# Fitting a minibinder to a FAS1-like dehydratase domain

The surface this binder covers is part helix, part strand. The helices present aromatic and aliphatic side chains among lysines, while the strand offers a leucine, a histidine and backbone groups available for hydrogen bonding. The target is a FAS1-like dehydratase domain-containing protein from Candidatus Lokiarchaeota. All structures and binding outcomes here come from computation, not measurement.

Target sequence: MEPEEVKKNADFLVKNLAGKEVQGSATVNVRYKTLVGFAKVYGITDPKYVGPEEEGIIACHAFANNFTIKALYKLLLGMKLIQDGIERPFMLNVGKLLHGGQKYDWEGCVDVKPGDKLKIFAKWGKVWVVEKNMVLFAELFVSVKNQNSELVCKPTVIVAVRPGGY

Starting 88-residue minibinder: SVEQALEKLKKSKNKKISKYATKILELVDKFKSQGPSSVDDFTPEQIVEVAYLVKDAAVKMIMAGDDDSEDFLILVYIYPQLIELMNQ

Backbone model:
Amino acid sequence: MEPEEVKKNADFLVKNLAGKEVQGSATVNVRYKTLVGFAKVYGITDPKYVGPEEEGIIACHAFANNFTIKALYKLLLGMKLIQDGIERPFMLNVGKLLHGGQKYDWEGCVDVKPGDKLKIFAKWGKVWVVEKNMVLFAELFVSVKNQNSELVCKPTVIVAVRPGGY
Amino acid sequence: SVEQALEKLKKSKNKKISKYATKILELVDKFKSQGPSSVDDFTPEQIVEVAYLVKDAAVKMIMAGDDDSEDFLILVYIYPQLIELMNQ
Repeated sequence: MEPEEVKKNADFLVKNLAGKEVQGSATVNVRYKTLVGFAKVYGITDPKYVGPEEEGIIACHAFANNFTIKALYKLLLGMKLIQDGIERPFMLNVGKLLHGGQKYDWEGCVDVKPGDKLKIFAKWGKVWVVEKNMVLFAELFVSVKNQNSELVCKPTVIVAVRPGGY
Repeated sequence: SVEQALEKLKKSKNKKISKYATKILELVDKFKSQGPSSVDDFTPEQIVEVAYLVKDAAVKMIMAGDDDSEDFLILVYIYPQLIELMNQ
């Protein structure tokens, strides 16, 4: 991709992406075996997270990495934009994208339990470019709700996209 | 540890995943030969290169619909740790 095209796309995204909702939603089905498997990979032994299914376990907070990463890529790989009257994908090359960081806000949220069906939406926050290397940075504000429309997590994700990926 | 998790993935019955894990461990071993004793001692630039390979594997599993597997759980255990190390 030529430097002029990279600059054009960067300027468009910085100007037009912030505050936009990512179209659609992602769904993650929470299964008992997945929750216990994930907790054990983290070395967790507390029965609250790894106990028998009939005792009503909950997800450890690190499980937010699982549903956030799944949903983020599903949403971003499907996302489209209108630039200069032409529909284009947001993600031209996913090989150029990396996470720059993740934070999770649990305030006012209910626990994630086996059998939950998580519905996940995202909205763009601040978008900027580091002109030294033309890496595009963007905030994503993520909303995760269970099947009862109860909030279970509020992730904030930073993504970094190298030239050629946008 | 990230390295122990990668060794587990290398032994996966899923040949695509074991191949990814082998490639990642070759990169890790290359960087360890340059001075660092473990992934925790890598420079941010070295961490970023490893993180891209882990992310590529995770994305391919998502696209293939294999994101309910134990291999995916291990990748998702590794990736945020690399991102955390990169930001230190």

The binder engages through helix 3, helix 4 and the loop between them. Each step edits the incumbent, meaning the best design so far, and is compared with it.

## Binder helix 2 and the target's helical face

Step 1 makes K23E, and computed binding goes up. This helix 2 position has no lasting contact with the target as lysine or glutamate. Elsewhere, binder Glu49 gains a salt bridge to target Arg162 and helix 4 loses some packing, but nothing local explains the result. The edit is carried forward.

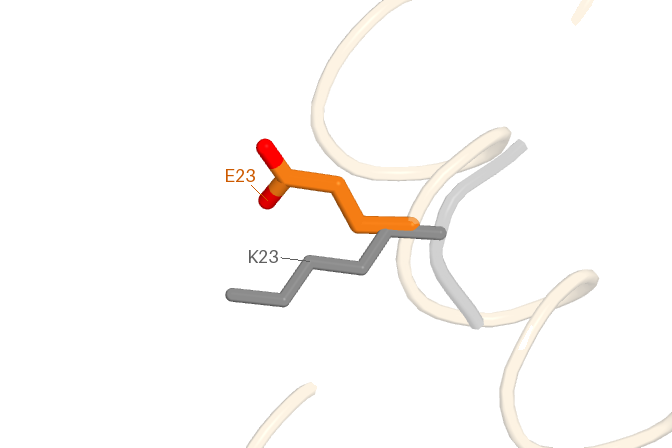
K23E is shown with the old side chain in gray and the new in orange; target residues, blue in the close-ups, are too distant to appear here. Here and below, any dashes link polar atoms that lie close in one sampled model; a bond that most other predictions lack is treated as absent in the text.

With V59N in step 2, the design is predicted to bind far more weakly. In the incumbent, Val59 on helix 3 rests against target Tyr73 and Val94; with asparagine, the binder cannot be placed reliably. A polar amide probably pays to shed water between these side chains and gets little back. Valine stays.

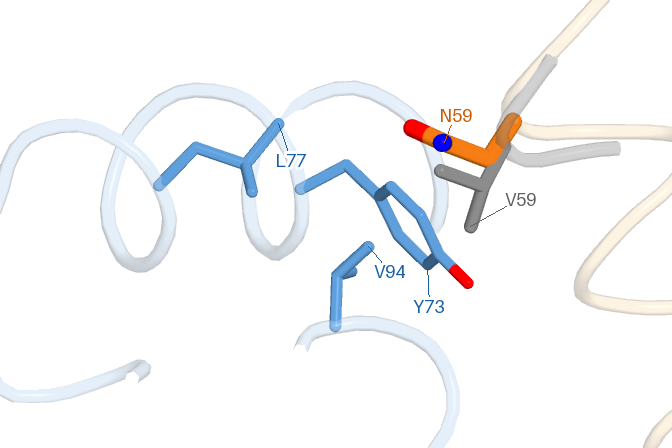
V59N is shown with target Tyr73, Leu77 and Val94.

Step 3, F72L, is expected to reduce affinity sharply. Phe72 on binder helix 4 lies against target Lys70, whereas the leucine variant has no dependable binding mode. Leucine is also hydrophobic, so the ring's size or flat face, well suited to a lysine's hydrocarbon stem, seems to matter.

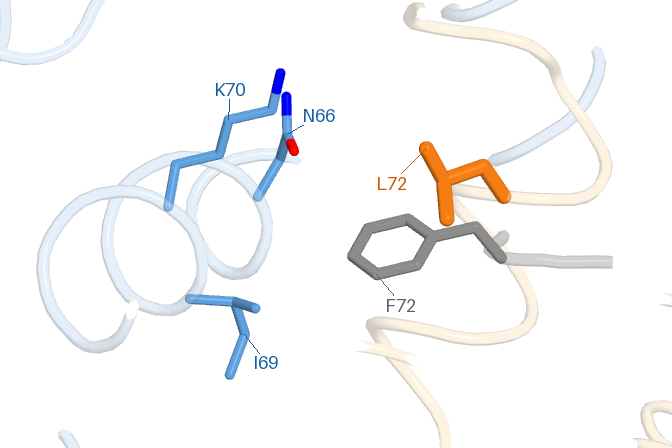
F72L is shown with target Asn66, Ile69 and Lys70.

Step 4 tries F72K, and computed binding goes down steeply. The complex is again too uncertain to read. Lysine removes the ring and would put a positive charge beside target Lys70, plausibly adding repulsion to lost packing. The incumbent keeps Phe72.

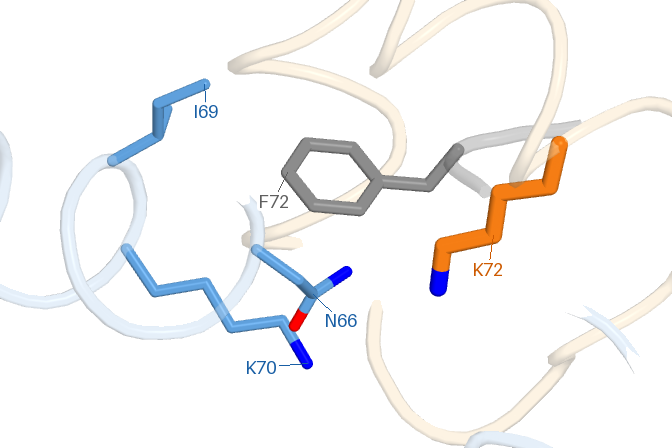
F72K appears beside target Asn66, Ile69 and Lys70.

## The ends of binder helix 4

M86K, in step 5, is expected to give a stronger binder. Binder Met86 only grazes target Leu98, and the lysine makes no persistent contact. A charged side chain may simply suit this peripheral site better. Binder Lys8, Lys55 and Glu70 gain packing against target Val41, Leu98 and Gly37, respectively, while the salt bridge from binder Glu49 and some packing by binder Tyr52 disappear. Lys86 joins the incumbent.

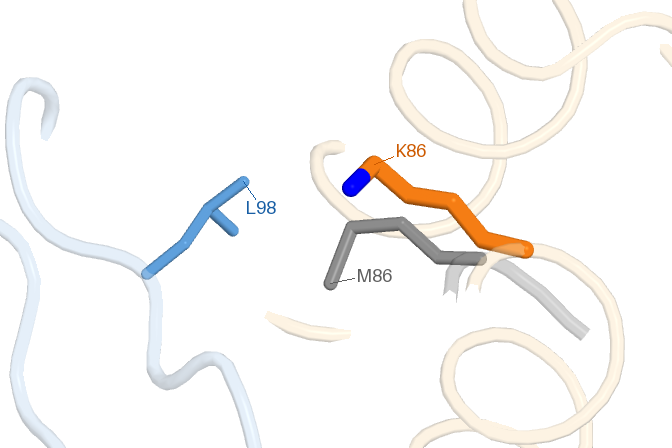
M86K is shown with target Leu98.

Step 6 introduces I83S, which is expected to reduce affinity greatly. Binder Ile83 brushes target His99, Gly100 and Gly101, while serine skims only the glycines. The packing gained in step 5 also gives way to other contacts. Lost nonpolar bulk may be responsible, though such light contacts hardly explain so large a drop.

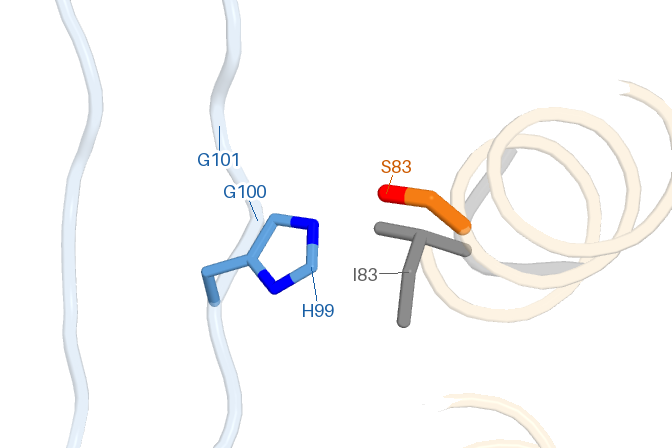
I83S is shown with target His99, Gly100 and Gly101.

After E70A in step 7, the design is predicted to bind much more weakly. Binder Glu70, early in helix 4, sits against target Gly37, and the alanine variant finds no convincing placement. Glycine leaves room on a helix surface that a long side chain can cover and alanine perhaps cannot. The lost charge could also matter, and the glutamate stays.

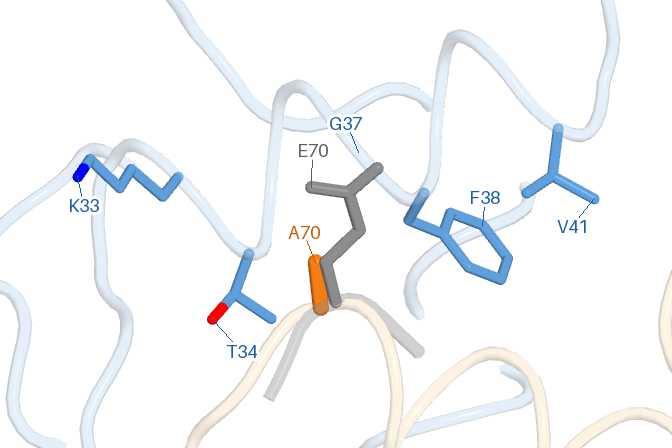
E70A is shown with target Lys33, Thr34, Gly37, Phe38 and Val41.

Step 8 is I83A, and computed binding goes far down. Of the isoleucine's light contacts, alanine keeps only target Gly100, and the packing gained in step 5 is again lost. Since alanine is nonpolar and favors helices, the shortcoming it shares with serine is probably small size. The binder retains Ile83.

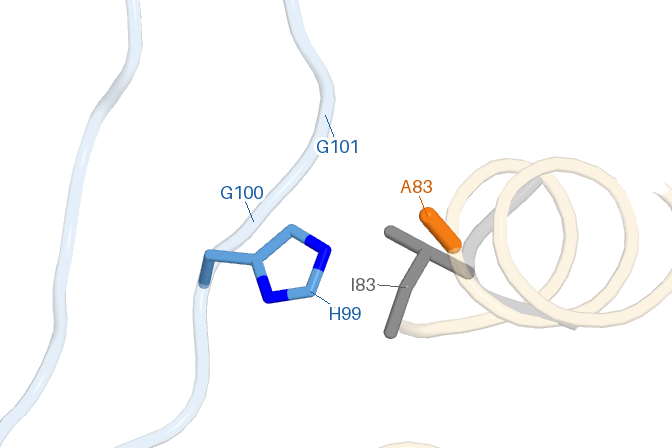
I83A appears beside target His99, Gly100 and Gly101.

## Binder helix 3 and the connecting loop

Step 9 combines P44A, I47L and A58M, and the result is predicted to bind more tightly. All lie in helix 3, where positions 44 and 47 have no stable target contact before or after. Met58 reaches target Ile69, which alanine did not, and binder Tyr52 and Met63 regain packing. Added hydrophobic contact is an appealing explanation, but replacing proline could also affect the helix, and no edit is tested alone. All three are carried forward.

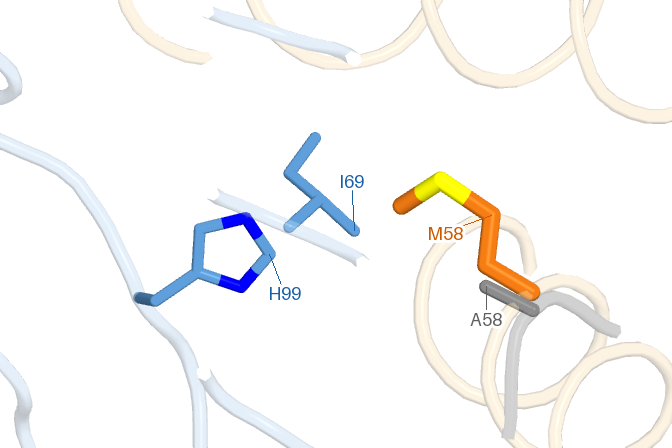
A58M is shown with target Ile69 and His99.

Step 10, D67W, is expected to make a much weaker binder. Asp67 in the binder's loop packs against target Lys70, makes a backbone hydrogen bond to it, and forms a salt bridge with target Lys74. Tryptophan preserves the Lys70 contacts but loses the salt bridge, suggesting that bulk cannot replace negative charge here. Aspartate stays.

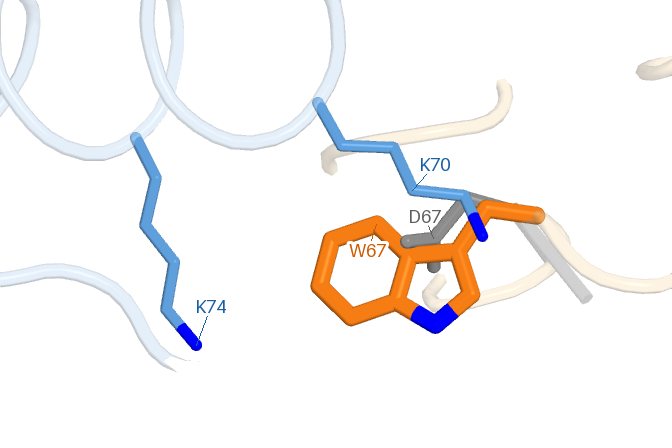
D67W is shown with target Lys70 and Lys74.

## Along the target's strand

With Y52V in step 11, computed binding goes down. Tyr52 on binder helix 3 spreads across target Lys96, Leu98 and Arg162 and hydrogen bonds to the arginine. Valine makes only glancing contact with target Gly95, Leu98 and Arg162. It appears too short for this patch and is not kept.

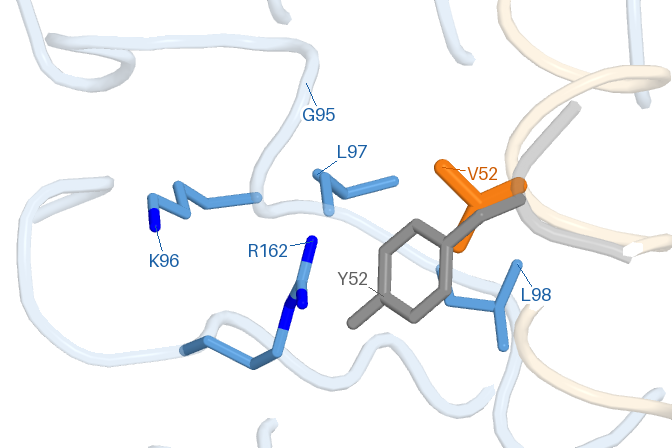
Y52V is shown with target Gly95, Lys96, Leu97, Leu98 and Arg162.

Step 12 makes I83M and leaves predicted affinity about unchanged. Methionine lightly touches target His99 and Gly100, where isoleucine also skims Leu98 and Gly101. Alongside serine and alanine, this suggests that the position needs a sizable nonpolar side chain more than an exact shape. The incumbent keeps isoleucine.

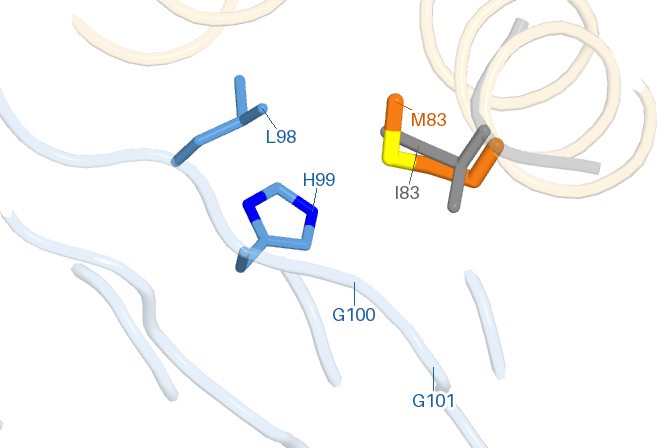
I83M is shown with target Leu98, His99, Gly100 and Gly101.

Y52F, V59L and L73Y arrive together in step 13 and are expected to reduce affinity. Binder Phe52 keeps the tyrosine's packing but lacks the hydroxyl to bond with target Arg162. Binder Leu59 still meets target Tyr73 and Val94, and the binder's new Tyr73 adds target Val41 to the leucine's contacts with Thr34, Gly37 and Phe38. Meanwhile, binder Ile62 and Met63 lose their packing. The missing hydrogen bond or crowding by larger side chains could be responsible, but the effects cannot be separated. None is retained.

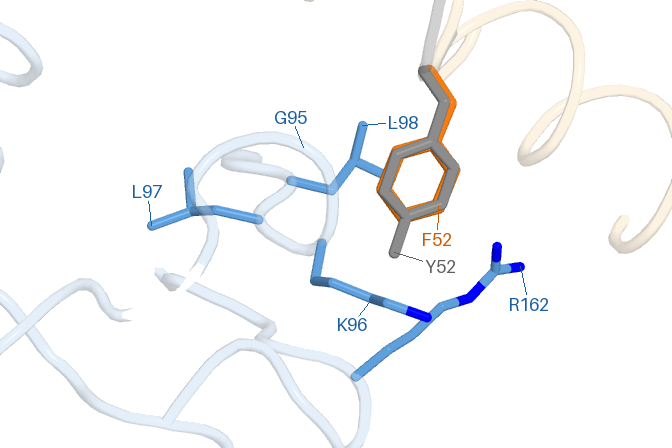
Y52F is shown with target Gly95, Lys96, Leu97, Leu98 and Arg162.

The Y79Q variant of step 14 is predicted to bind more weakly. Tyr79 on binder helix 4 lies against target Leu98 and His99 and hydrogen bonds to the His99 backbone. Glutamine keeps only the His99 packing. The rigid ring likely both covers the leucine and positions the hydroxyl, a combination that a flexible amide fails to reproduce. Tyrosine stays.

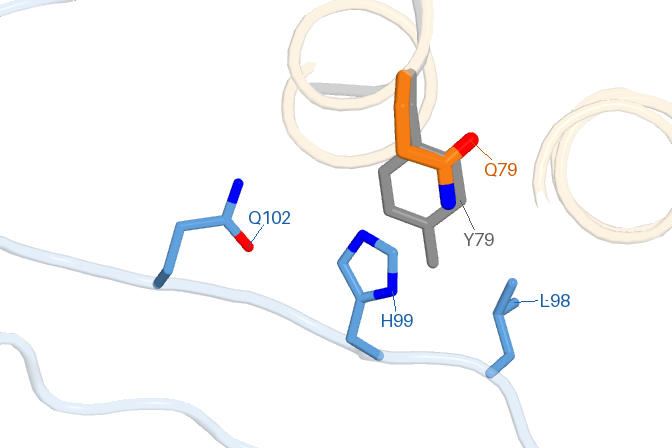
Y79Q is shown with target Leu98, His99 and Gln102.

## Binder helix 2, the loop and helix 3

Step 15, E23K, leaves computed binding about level. Neither residue holds a contact with the target. Because this reverses step 1 without an evident cost, the earlier gain may depend on context or reflect variation among predictions. Glu23 remains in the incumbent.

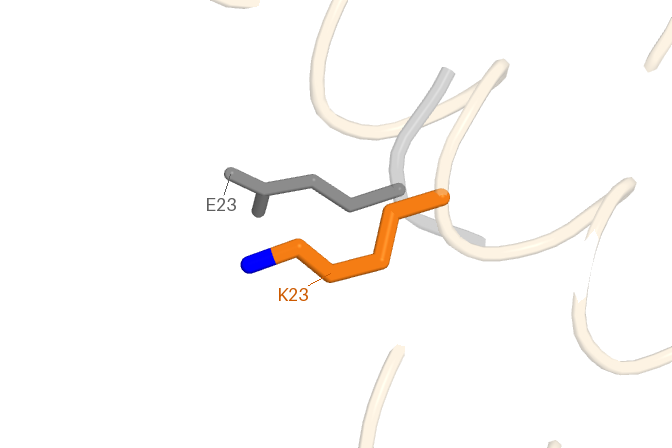
E23K is shown with no target residue near enough to draw.

In step 16, D67E is expected to bind about as tightly as the incumbent. Glutamate reproduces the aspartate's contacts with target Lys70 and its salt bridge to target Lys74. Set against tryptophan, this points to charge mattering more than exact length. With no clear gain, the binder keeps Asp67.

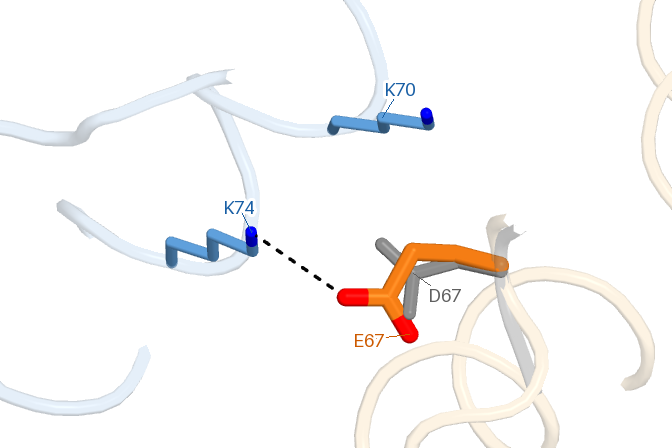
D67E appears beside target Lys70 and Lys74.

Step 17 makes A51I, and computed binding goes down sharply. Ala51 on binder helix 3 nestles against target Leu98, yet the larger isoleucine makes no consistent target contact. Binder Tyr79 also loses its Leu98 packing and His99 backbone bond, turning to target Ile69 and Tyr73. The branched side chain probably does not fit and disturbs its neighbors, so alanine stays.

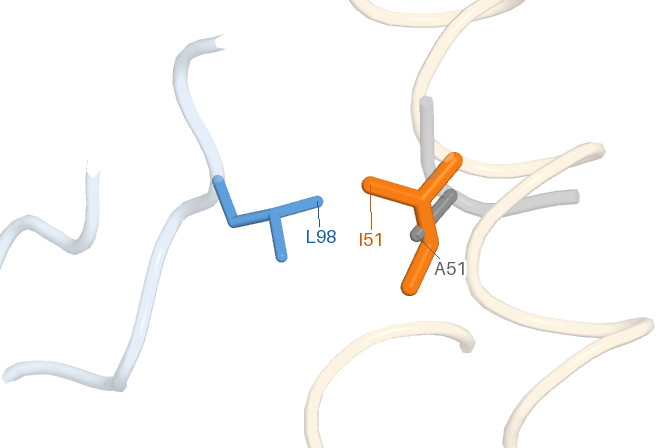
A51I is shown with target Leu98.

## The whole interface

The best design overall is the incumbent from step 9, carrying K23E, P44A, I47L, A58M and M86K. It is predicted to bind far more tightly than the start, and its interface is modelled with confidence.

Final sequence: SVEQALEKLKKSKNKKISKYATEILELVDKFKSQGPSSVDDFTAEQLVEVAYLVKDAMVKMIMAGDDDSEDFLILVYIYPQLIELKNQ

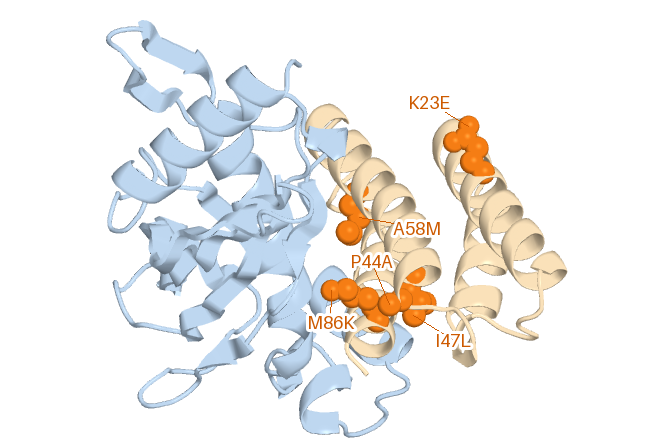
The final complex shows the target in pale blue and the binder in pale orange, with side chains that differ from the start as orange spheres.

Along the target's strand, the predictions favor a small residue at binder position 51, against target Leu98, and tyrosines at binder positions 52 and 79 that combine packing with hydrogen bonds. Binder position 83 does best with isoleucine or methionine, despite its light contacts.

On the target's helices, they favor a hydrophobic valine at binder position 59, an aromatic ring at 72, and an acid at 67 facing target Lys74. Binder Glu70 is worth preserving, although its contact is absent from the final model, and binder Met58 is a plausible but unisolated contributor. Binder Lys55, Asp68, Val76 and Tyr77 also line the interface, but their preferences are untested.

The predictions argue against enlarging binder position 51, shrinking 70 or 83, making 59 polar, removing the charge at 67, or giving up the rings at 52, 72 and 79.